# Side-chain changes in a minibinder against a Sporosarcina YpoC-like protein

The target was a YpoC-like domain-containing protein from Sporosarcina: MDNSKPTVTKDQIMPYFDKWESLKPEIQQLYDLKQPNASEWMIIAIANYEELLQACAPVGGSDRRTKMEPLNGEERLQFIKDKLISPFALIQLSLLYTELRKKVSRFITN

The starting design was a 93-residue minibinder: EEEFEEELDEEDEEILEELPDEYPIMKYAVREYKREYGLDDDETKKLFKKLVKMIKFMKESGFTSKYIKIMLGAVKWMDLDELEELFRAVEKQ

This is the structural model for those sequences.
Amino acid sequence: MDNSKPTVTKDQIMPYFDKWESLKPEIQQLYDLKQPNASEWMIIAIANYEELLQACAPVGGSDRRTKMEPLNGEERLQFIKDKLISPFALIQLSLLYTELRKKVSRFITN
Amino acid sequence: EEEFEEELDEEDEEILEELPDEYPIMKYAVREYKREYGLDDDETKKLFKKLVKMIKFMKESGFTSKYIKIMLGAVKWMDLDELEELFRAVEKQ
């Protein structure tokens, strides 16, 4: 509806965070075991993050400064995509999810 | 105000030599945590040492100083428990 305060609903975004929370330990285990298919699971987690970011974006029509995007998010995401072999890609992706969760928390309606 | 910047002990000098581009940002991040969480000097020094260890490991893993500085800018969105989890994840590598 045309609420003057931009919001997102919990039902719209929490499934993305729930999926991330289930993927993270599995990806960590694959990196710990040096399994090369960790990159395949990272690609899934990255796609989930991008969909989550899009789900958060319609609070907008707004100025870029009010967007939910984490600081330097596009550059950080490109780094993750370029370094899928490294377990630090998971660390960086985890930081993006954490930052997004905290930013969106102010705009969540139940 | 300059308590951390003016007191370069032996460890700080080594860090500055090894991580010259990251050192100022690391000091800033630690100062913000000290202020926000009321850390004493010992806790602050321990936090700084953990950041140094993490950043050294990231550089050895091929991360650029630019990306490390970007990550340090994002630290403000983490509480201490999340930061400890990050340090633990780094140590597993």
């Amino acid at each position: 509806m045309d609420n003057s305060k931009p919001t997102v609903t919990k039902d719209q975004i929490m499934p993305y965070f729930d999926k991330w929370e289930s993927l993270k330990p599995e990806i960590q285990q694959l990196y710990d075991l040096k399994q090369p298919n960790a990159s395949e699971w990272m690609i899934i987690a990255i796609a989930n993050y991008e969909e989550l970011l899009q789900a958060c974006a319609p609070v907008g029509g707004s100025d870029r400064r009010t967007k939910m995007e984490p600081l330097n998010g596009e550059e950080r995401l490109q780094f993750i995509k370029d370094k899928l072999i490294s377990p630090f890609a998971l660390i960086q992706l985890s930081l993006l999810y954490t930052e997004l969760r905290k930013k969106v928390s102010r705009f969540i309606t139940n | 105000e300059e308590e951390f910047e003016e007191e370069l002990d032996e460890e700080d000098e080594e860090i500055l030599e090894e991580l010259p581009d990251e050192y100022p940002i690391m000091k800033y991040a630690v100062r913000e945590y000290k202020r926000e969480y009321g850390l004493d000097d010992d806790e602050t020094k321990k936090l700084f040492k953990k950041l140094v260890k993490m950043i050294k490991f990231m550089k050895e893993s091929g991360f650029t100083s630019k990306y490390i500085k970007i990550m340090l800018g994002a630290v403000k969105w983490m509480d201490l428990d999340e930061l400890e989890e990050l340090f633990r994840a780094v140590e597993k590598q």

The site on the target was mostly helical. It offered the nonpolar side chains of F79, P87, F88, I91 and L95, along with polar and charged ones such as R76, D82, K83, Q92 and E99. All structures and binding effects described here came from computation, not from measurement.

## L86->V

The starting design had no reliable placement on the target, so L86, in binder helix 5, had no assignable contacts. Shortening it to valine left predicted binding about the same. The placement stayed uncertain, and the start remained the running best.

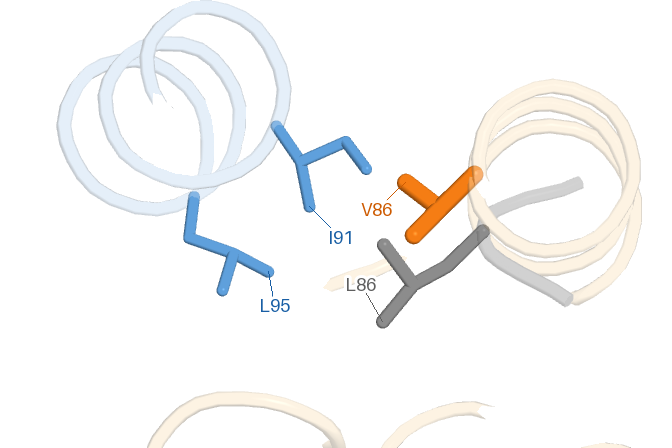
L86->V near target I91 and L95, with the old side chain in gray, the new one in orange and target residues in blue. Dashes in these pictures mark polar contacts in a single prediction; a bond that most other predictions lack is treated as absent in the text.

## A74->M

Binder A74, in helix 4 and likewise without a known partner, became methionine. The variant scored level with the start and was set aside. The longer nonpolar side chain did not settle the binder in one position.

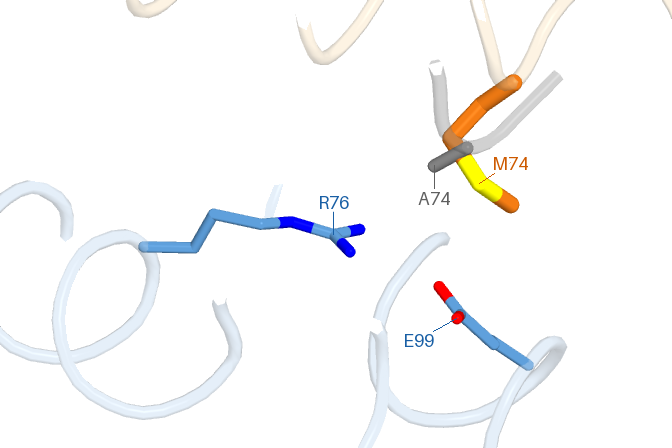
A74->M near target R76 and E99.

## S61->Q

Glutamine replaced S61 in binder helix 3, whose contacts were also undefined. There was no clear predicted gain or loss. This exchange of neutral polar residues left the complex unresolved and was not kept.

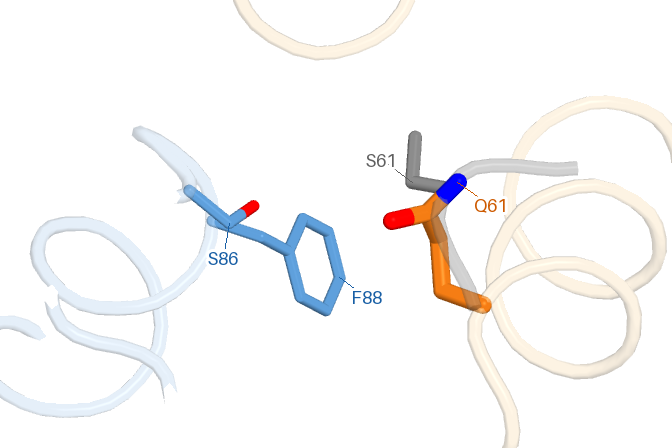
S61->Q near target S86 and F88.

## A74->T/W77->R

In helix 4 of the still unplaced binder, A74 became threonine and W77 became arginine. The pair outperformed the start in silico and became the running best. A defined complex emerged, with binder T74 against target R76 and binder R77 against target L71. More polar side chains may have suited this partly charged edge of the site, though neither change was tested alone.

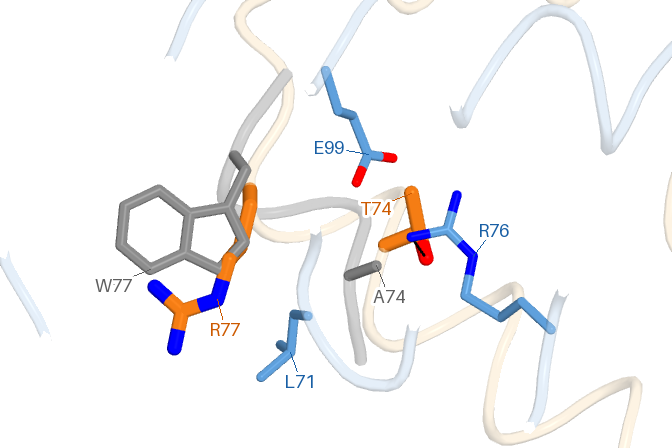
A74->T/W77->R with target L71, R76 and E99, the old binder superimposed on the new pose.

## D79->W/E82->S

Binder D79, in a loop, had no lasting contact with the target, while E82 in helix 5 formed a salt bridge to target K102. With tryptophan and serine in their places, predicted binding was weaker, and the pair was dropped. The binder could no longer be placed reliably, perhaps through loss of the salt bridge or the added bulk in the loop.

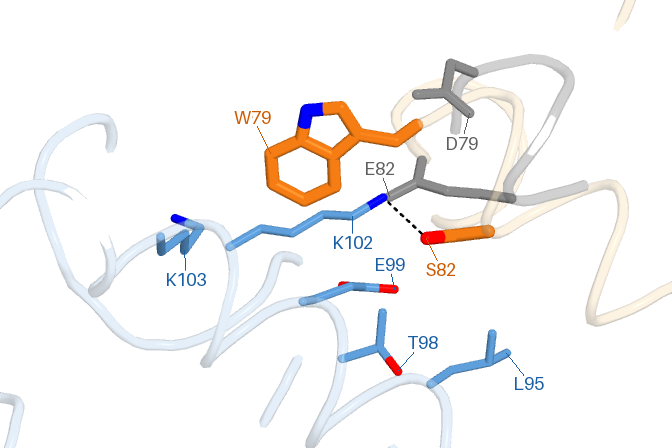
D79->W/E82->S with target L95, T98, E99, K102 and K103.

## M58->S/M78->K

Two binder methionines were replaced: M58 in helix 3, which lay against target F79 and F88, and the loop residue M78, which met target L95. The variant scored far below the running best and was discarded. No dependable complex remained. Serine and lysine are probably poor covers for this nonpolar surface, but their effects could not be separated.

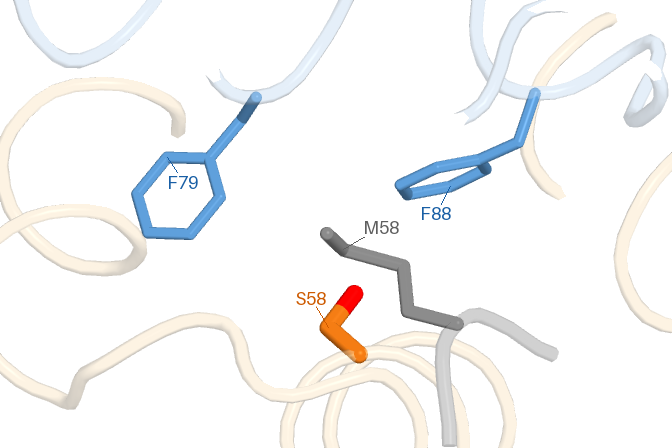
M58->S with target F79 and F88.

## M54->I

Binder M54, in helix 3, only grazed target F88. Changing it to isoleucine was expected to reduce affinity, so methionine stayed. Isoleucine grazed the same ring, and the contacts therefore did not explain the loss.

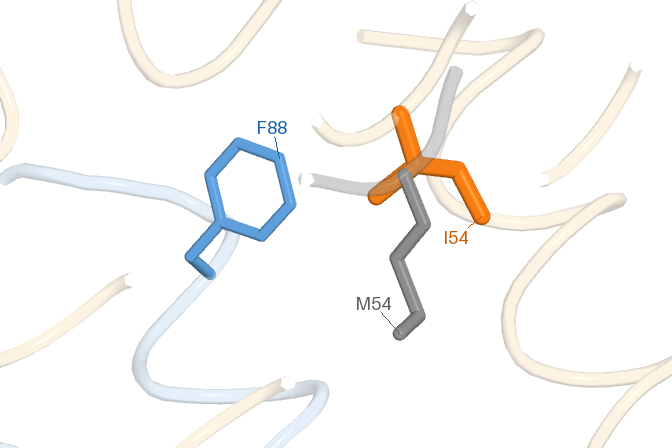
M54->I beside target F88.

## Y67->R/R77->V

In binder helix 4, Y67 rested on target F79 and hydrogen-bonded to target D82, while R77 met target L71. Substituting arginine and valine brought a large predicted loss, and neither was kept. The binding geometry became uncertain. Arginine could in principle pair with target D82 but may not replace a ring against target F79; the valine may also have contributed.

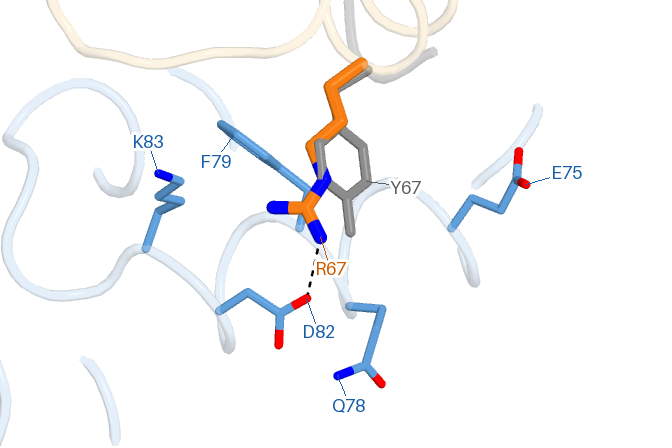
Y67->R with target E75, Q78, F79, D82 and K83.

## F63->E

The binder loop residue F63 nestled among target F79, K83 and F88. Its glutamate variant underperformed in silico and was rejected. The model gave no clear placement, plausibly because a carboxylate is costly to bury between aromatic rings, even with a lysine nearby.

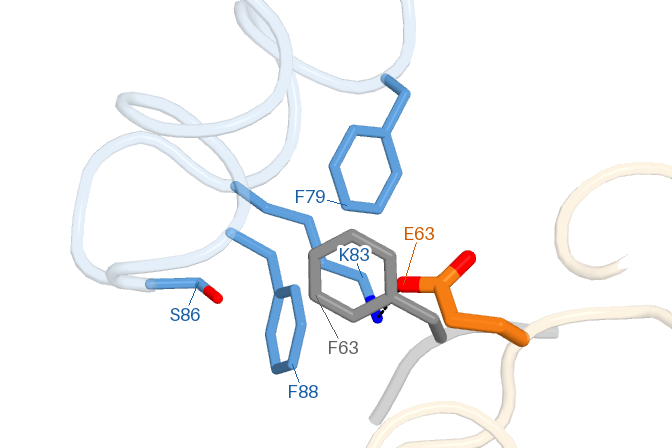
F63->E with target F79, K83, S86 and F88.

## Y67->W/V90->E

Tryptophan replaced binder Y67, the partner of target F79 and D82, and glutamate replaced binder V90, which touched target F88 from helix 5. The variant scored below the running best and was not retained. Its contacts could not be assigned. Removing the tyrosine hydroxyl and putting a charge beside target F88 were both possible causes.

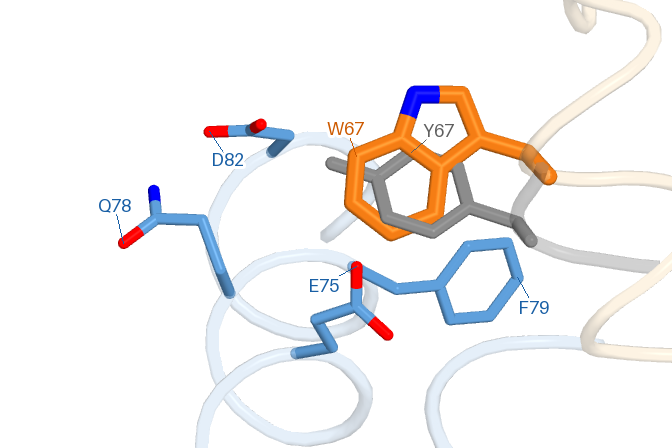
Y67->W with target E75, Q78, F79 and D82.

## L80->P/A89->I

In binder helix 5, L80 had no persistent target contact, and A89 just reached target I91. With proline and isoleucine there, predicted binding was much stronger, and this variant became the running best.

Binder I89 now fitted against target P87, F88 and I91, while P80 stayed out of steady contact. Elsewhere, binder Y67 added packing with target D82 and K83, binder M71 reached target F79, and binder I70 left target R76. Isoleucine probably filled nonpolar space that alanine had left open. However, proline can suit the start of a helix, so the gain belonged to the pair.

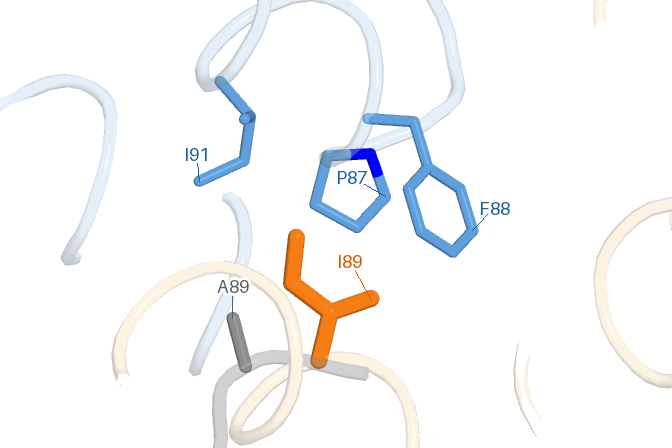
A89->I with target P87, F88 and I91, the old binder superimposed on the new pose.

## Y67->V

Binder Y67 now lay against target F79, D82 and K83 and retained its hydrogen bond to the aspartate. A lone change to valine was expected to reduce affinity sharply, and tyrosine was kept. The variant had no well-defined position on the target, suggesting that the reach, ring or hydroxyl of tyrosine helped anchor the binder.

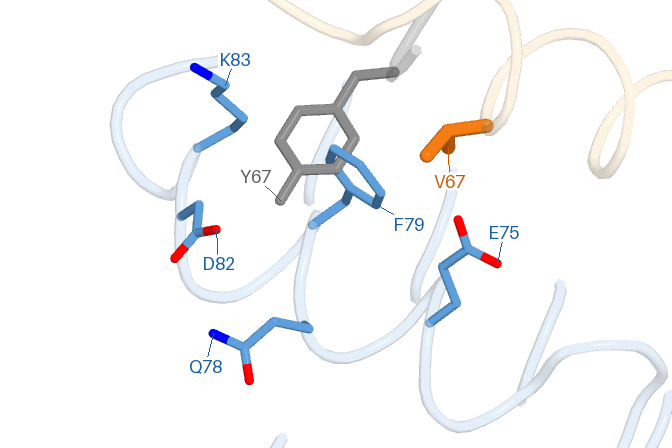
Y67->V with target E75, Q78, F79, D82 and K83.

## Y67->W/T74->V

The same tyrosine became tryptophan, while binder T74, which leaned on target R76, became valine. This pair scored far below the running best and was dropped. Binder W67 touched target Q78, F79 and D82, and binder V74 touched target R76 and L95. Gone were the hydrogen bond to target D82, the packing with target K83, and the contact between binder M71 and target F79. A larger ring seemed no substitute for tyrosine, although the valine may have shared responsibility.

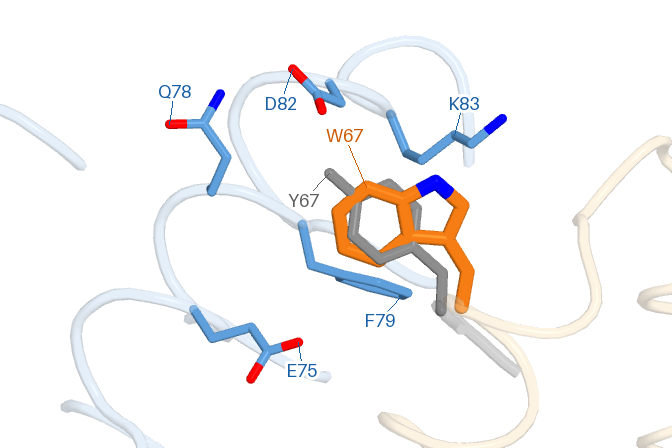
Y67->W with target E75, Q78, F79, D82 and K83.

## S61->E

Binder S61 made no sustained contact with the target. Changing it to glutamate produced a predicted gain and a new running best. E61 had no steady partner either, but binder T74 acquired a hydrogen bond to target Q92. The effect may have been indirect, through charge or a small shift in seating. The earlier, neutral glutamine change had been made in an unplaced binder, so it offered no clean test of charge.

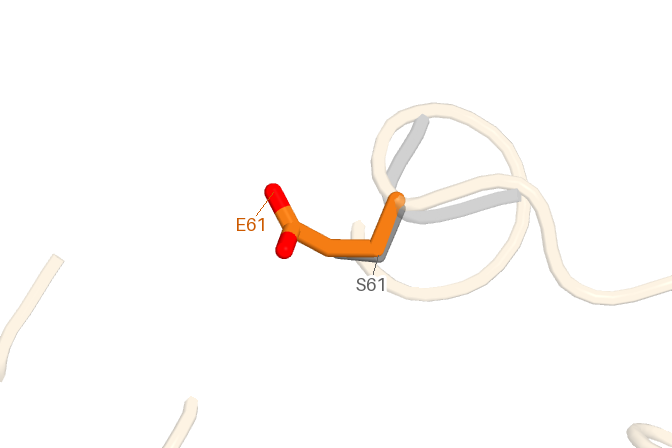
S61->E, with no target residue near enough to be drawn.

## R88->K

Lysine replaced binder R88, a helix 5 residue with no regular target partner. Predicted binding was essentially unchanged, and arginine stayed. Lysine also remained clear of the target and preserved the positive charge, which probably explained the tolerance.

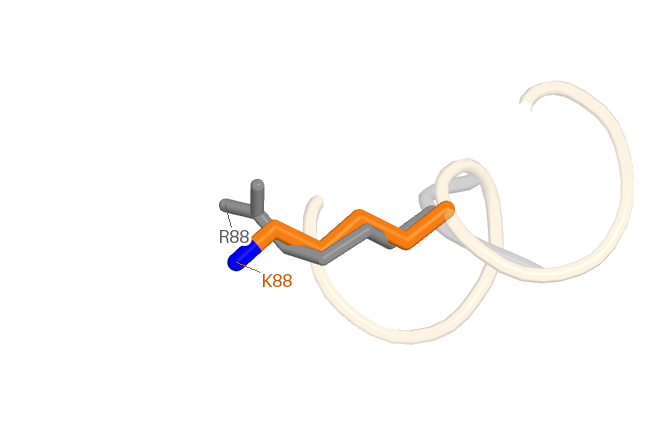
R88->K, with no target residue close enough to appear.

## F63->R

By now binder F63 contacted target F79, K83, S86 and F88. Arginine in its place caused a large predicted loss and was rejected. As with glutamate, the binder lost its defined placement. Charge of either sign thus appeared ill suited to this largely aromatic patch.

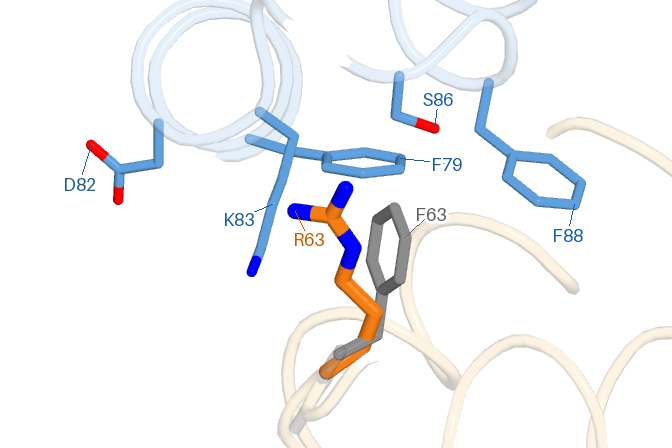
F63->R with target F79, D82, K83, S86 and F88, the variant superimposed on the earlier design's pose.

## E82->P

In the running best, binder E82 only brushed target L95 and T98. The proline variant greatly underperformed in silico and was discarded. P82 had no stable target contact, and binder Y67 lost its packing with target K83. These small differences hardly accounted for so large a loss. Proline may have distorted helix 5, or the negative charge may have mattered, as the earlier variant containing E82->S also allowed.

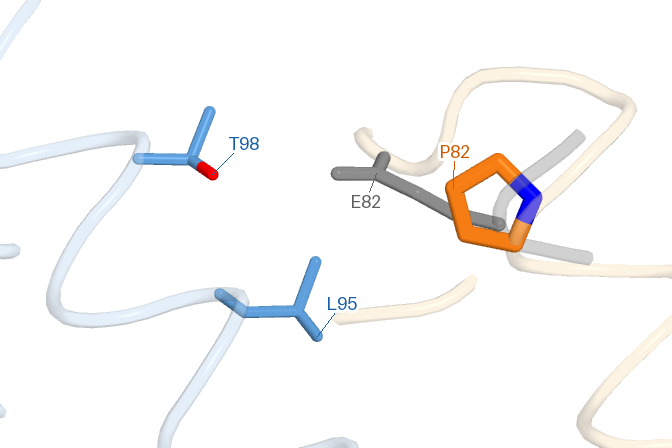
E82->P with target L95 and T98.

## T74->S/R77->S

Binder T74 touched target R76 and hydrogen-bonded to target Q92. Binder R77 formed a salt bridge with target E99 but sat near the like charge of target R76. With serine at both positions, the variant scored about level with the running best, which was retained.

Binder S74 kept the hydrogen bond but not the packing, binder S77 just reached target E99, and binder I70 gained contact with target F79. Relief of charge repulsion may have offset the lost salt bridge.

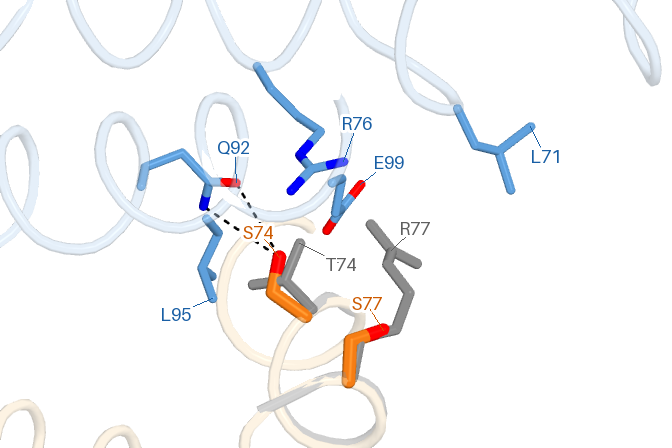
T74->S/R77->S with target L71, R76, Q92, L95 and E99.

## F63->V

Valine replaced binder F63, the ring spanning target F79, K83, S86 and F88. Predicted binding was much weaker, so phenylalanine stayed. V63 reached only target F79. Binder Y67 lost packing with target D82 and K83, and binder M71 parted from target F79. New hydrogen bonds from binder E61, one to target S86 and a backbone bond to target K83, did not compensate. Nonpolar character alone appeared insufficient without the size and shape of the ring.

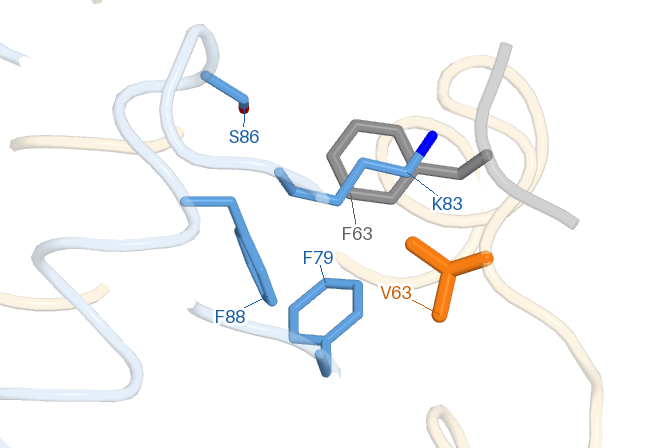
F63->V with target F79, K83, S86 and F88.

## The design with S61->E/A74->T/W77->R/L80->P/A89->I

The best design overall carried these five changes and scored far above the start, with a confidently predicted interface.

Its sequence was: EEEFEEELDEEDEEILEELPDEYPIMKYAVREYKREYGLDDDETKKLFKKLVKMIKFMKEEGFTSKYIKIMLGTVKRMDPDELEELFRIVEKQ

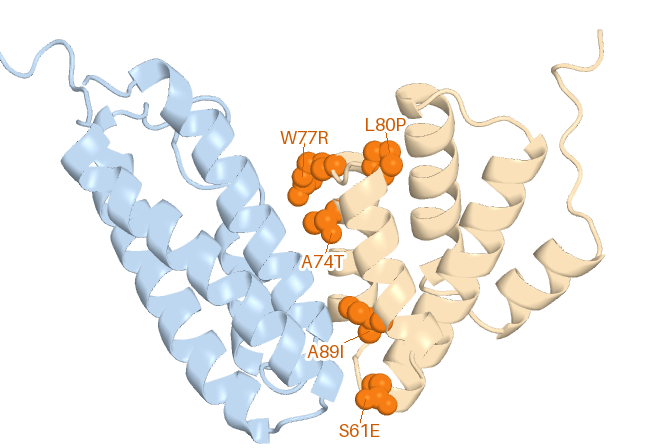
The whole final complex, with the target in pale blue, the binder in pale orange and side chains that differ from the start as orange spheres.

## What this target wants from a binder

The predictions favored broad nonpolar coverage of target F79, F88 and I91, supplied by binder M54, F57, M58, F63, M71, L86 and I89, with binder M78 covering target L95. The clearest preferences were for phenylalanine at binder position 63 and tyrosine at 67, whose ring met target F79 while it hydrogen-bonded to target D82. Methionine was preferred to isoleucine at 54, and isoleucine at 89 was favored together with proline at 80.

Around this core, the models favored polar residues: a small hydroxyl side chain at binder position 74, facing target Q92, and glutamate at 61 despite its lack of direct contact. The salt bridge from binder R77 appeared dispensable, while those from binder E85 to target K24 and from binder K92 to target D32 went untested.

The predictions argued against charge or a smaller side chain at binder position 63, replacement of the tyrosine at 67, and proline at 82. On the less direct evidence of paired changes, they also disfavored polar or charged residues at 58, 78 and 90, where the binder covered nonpolar target surface.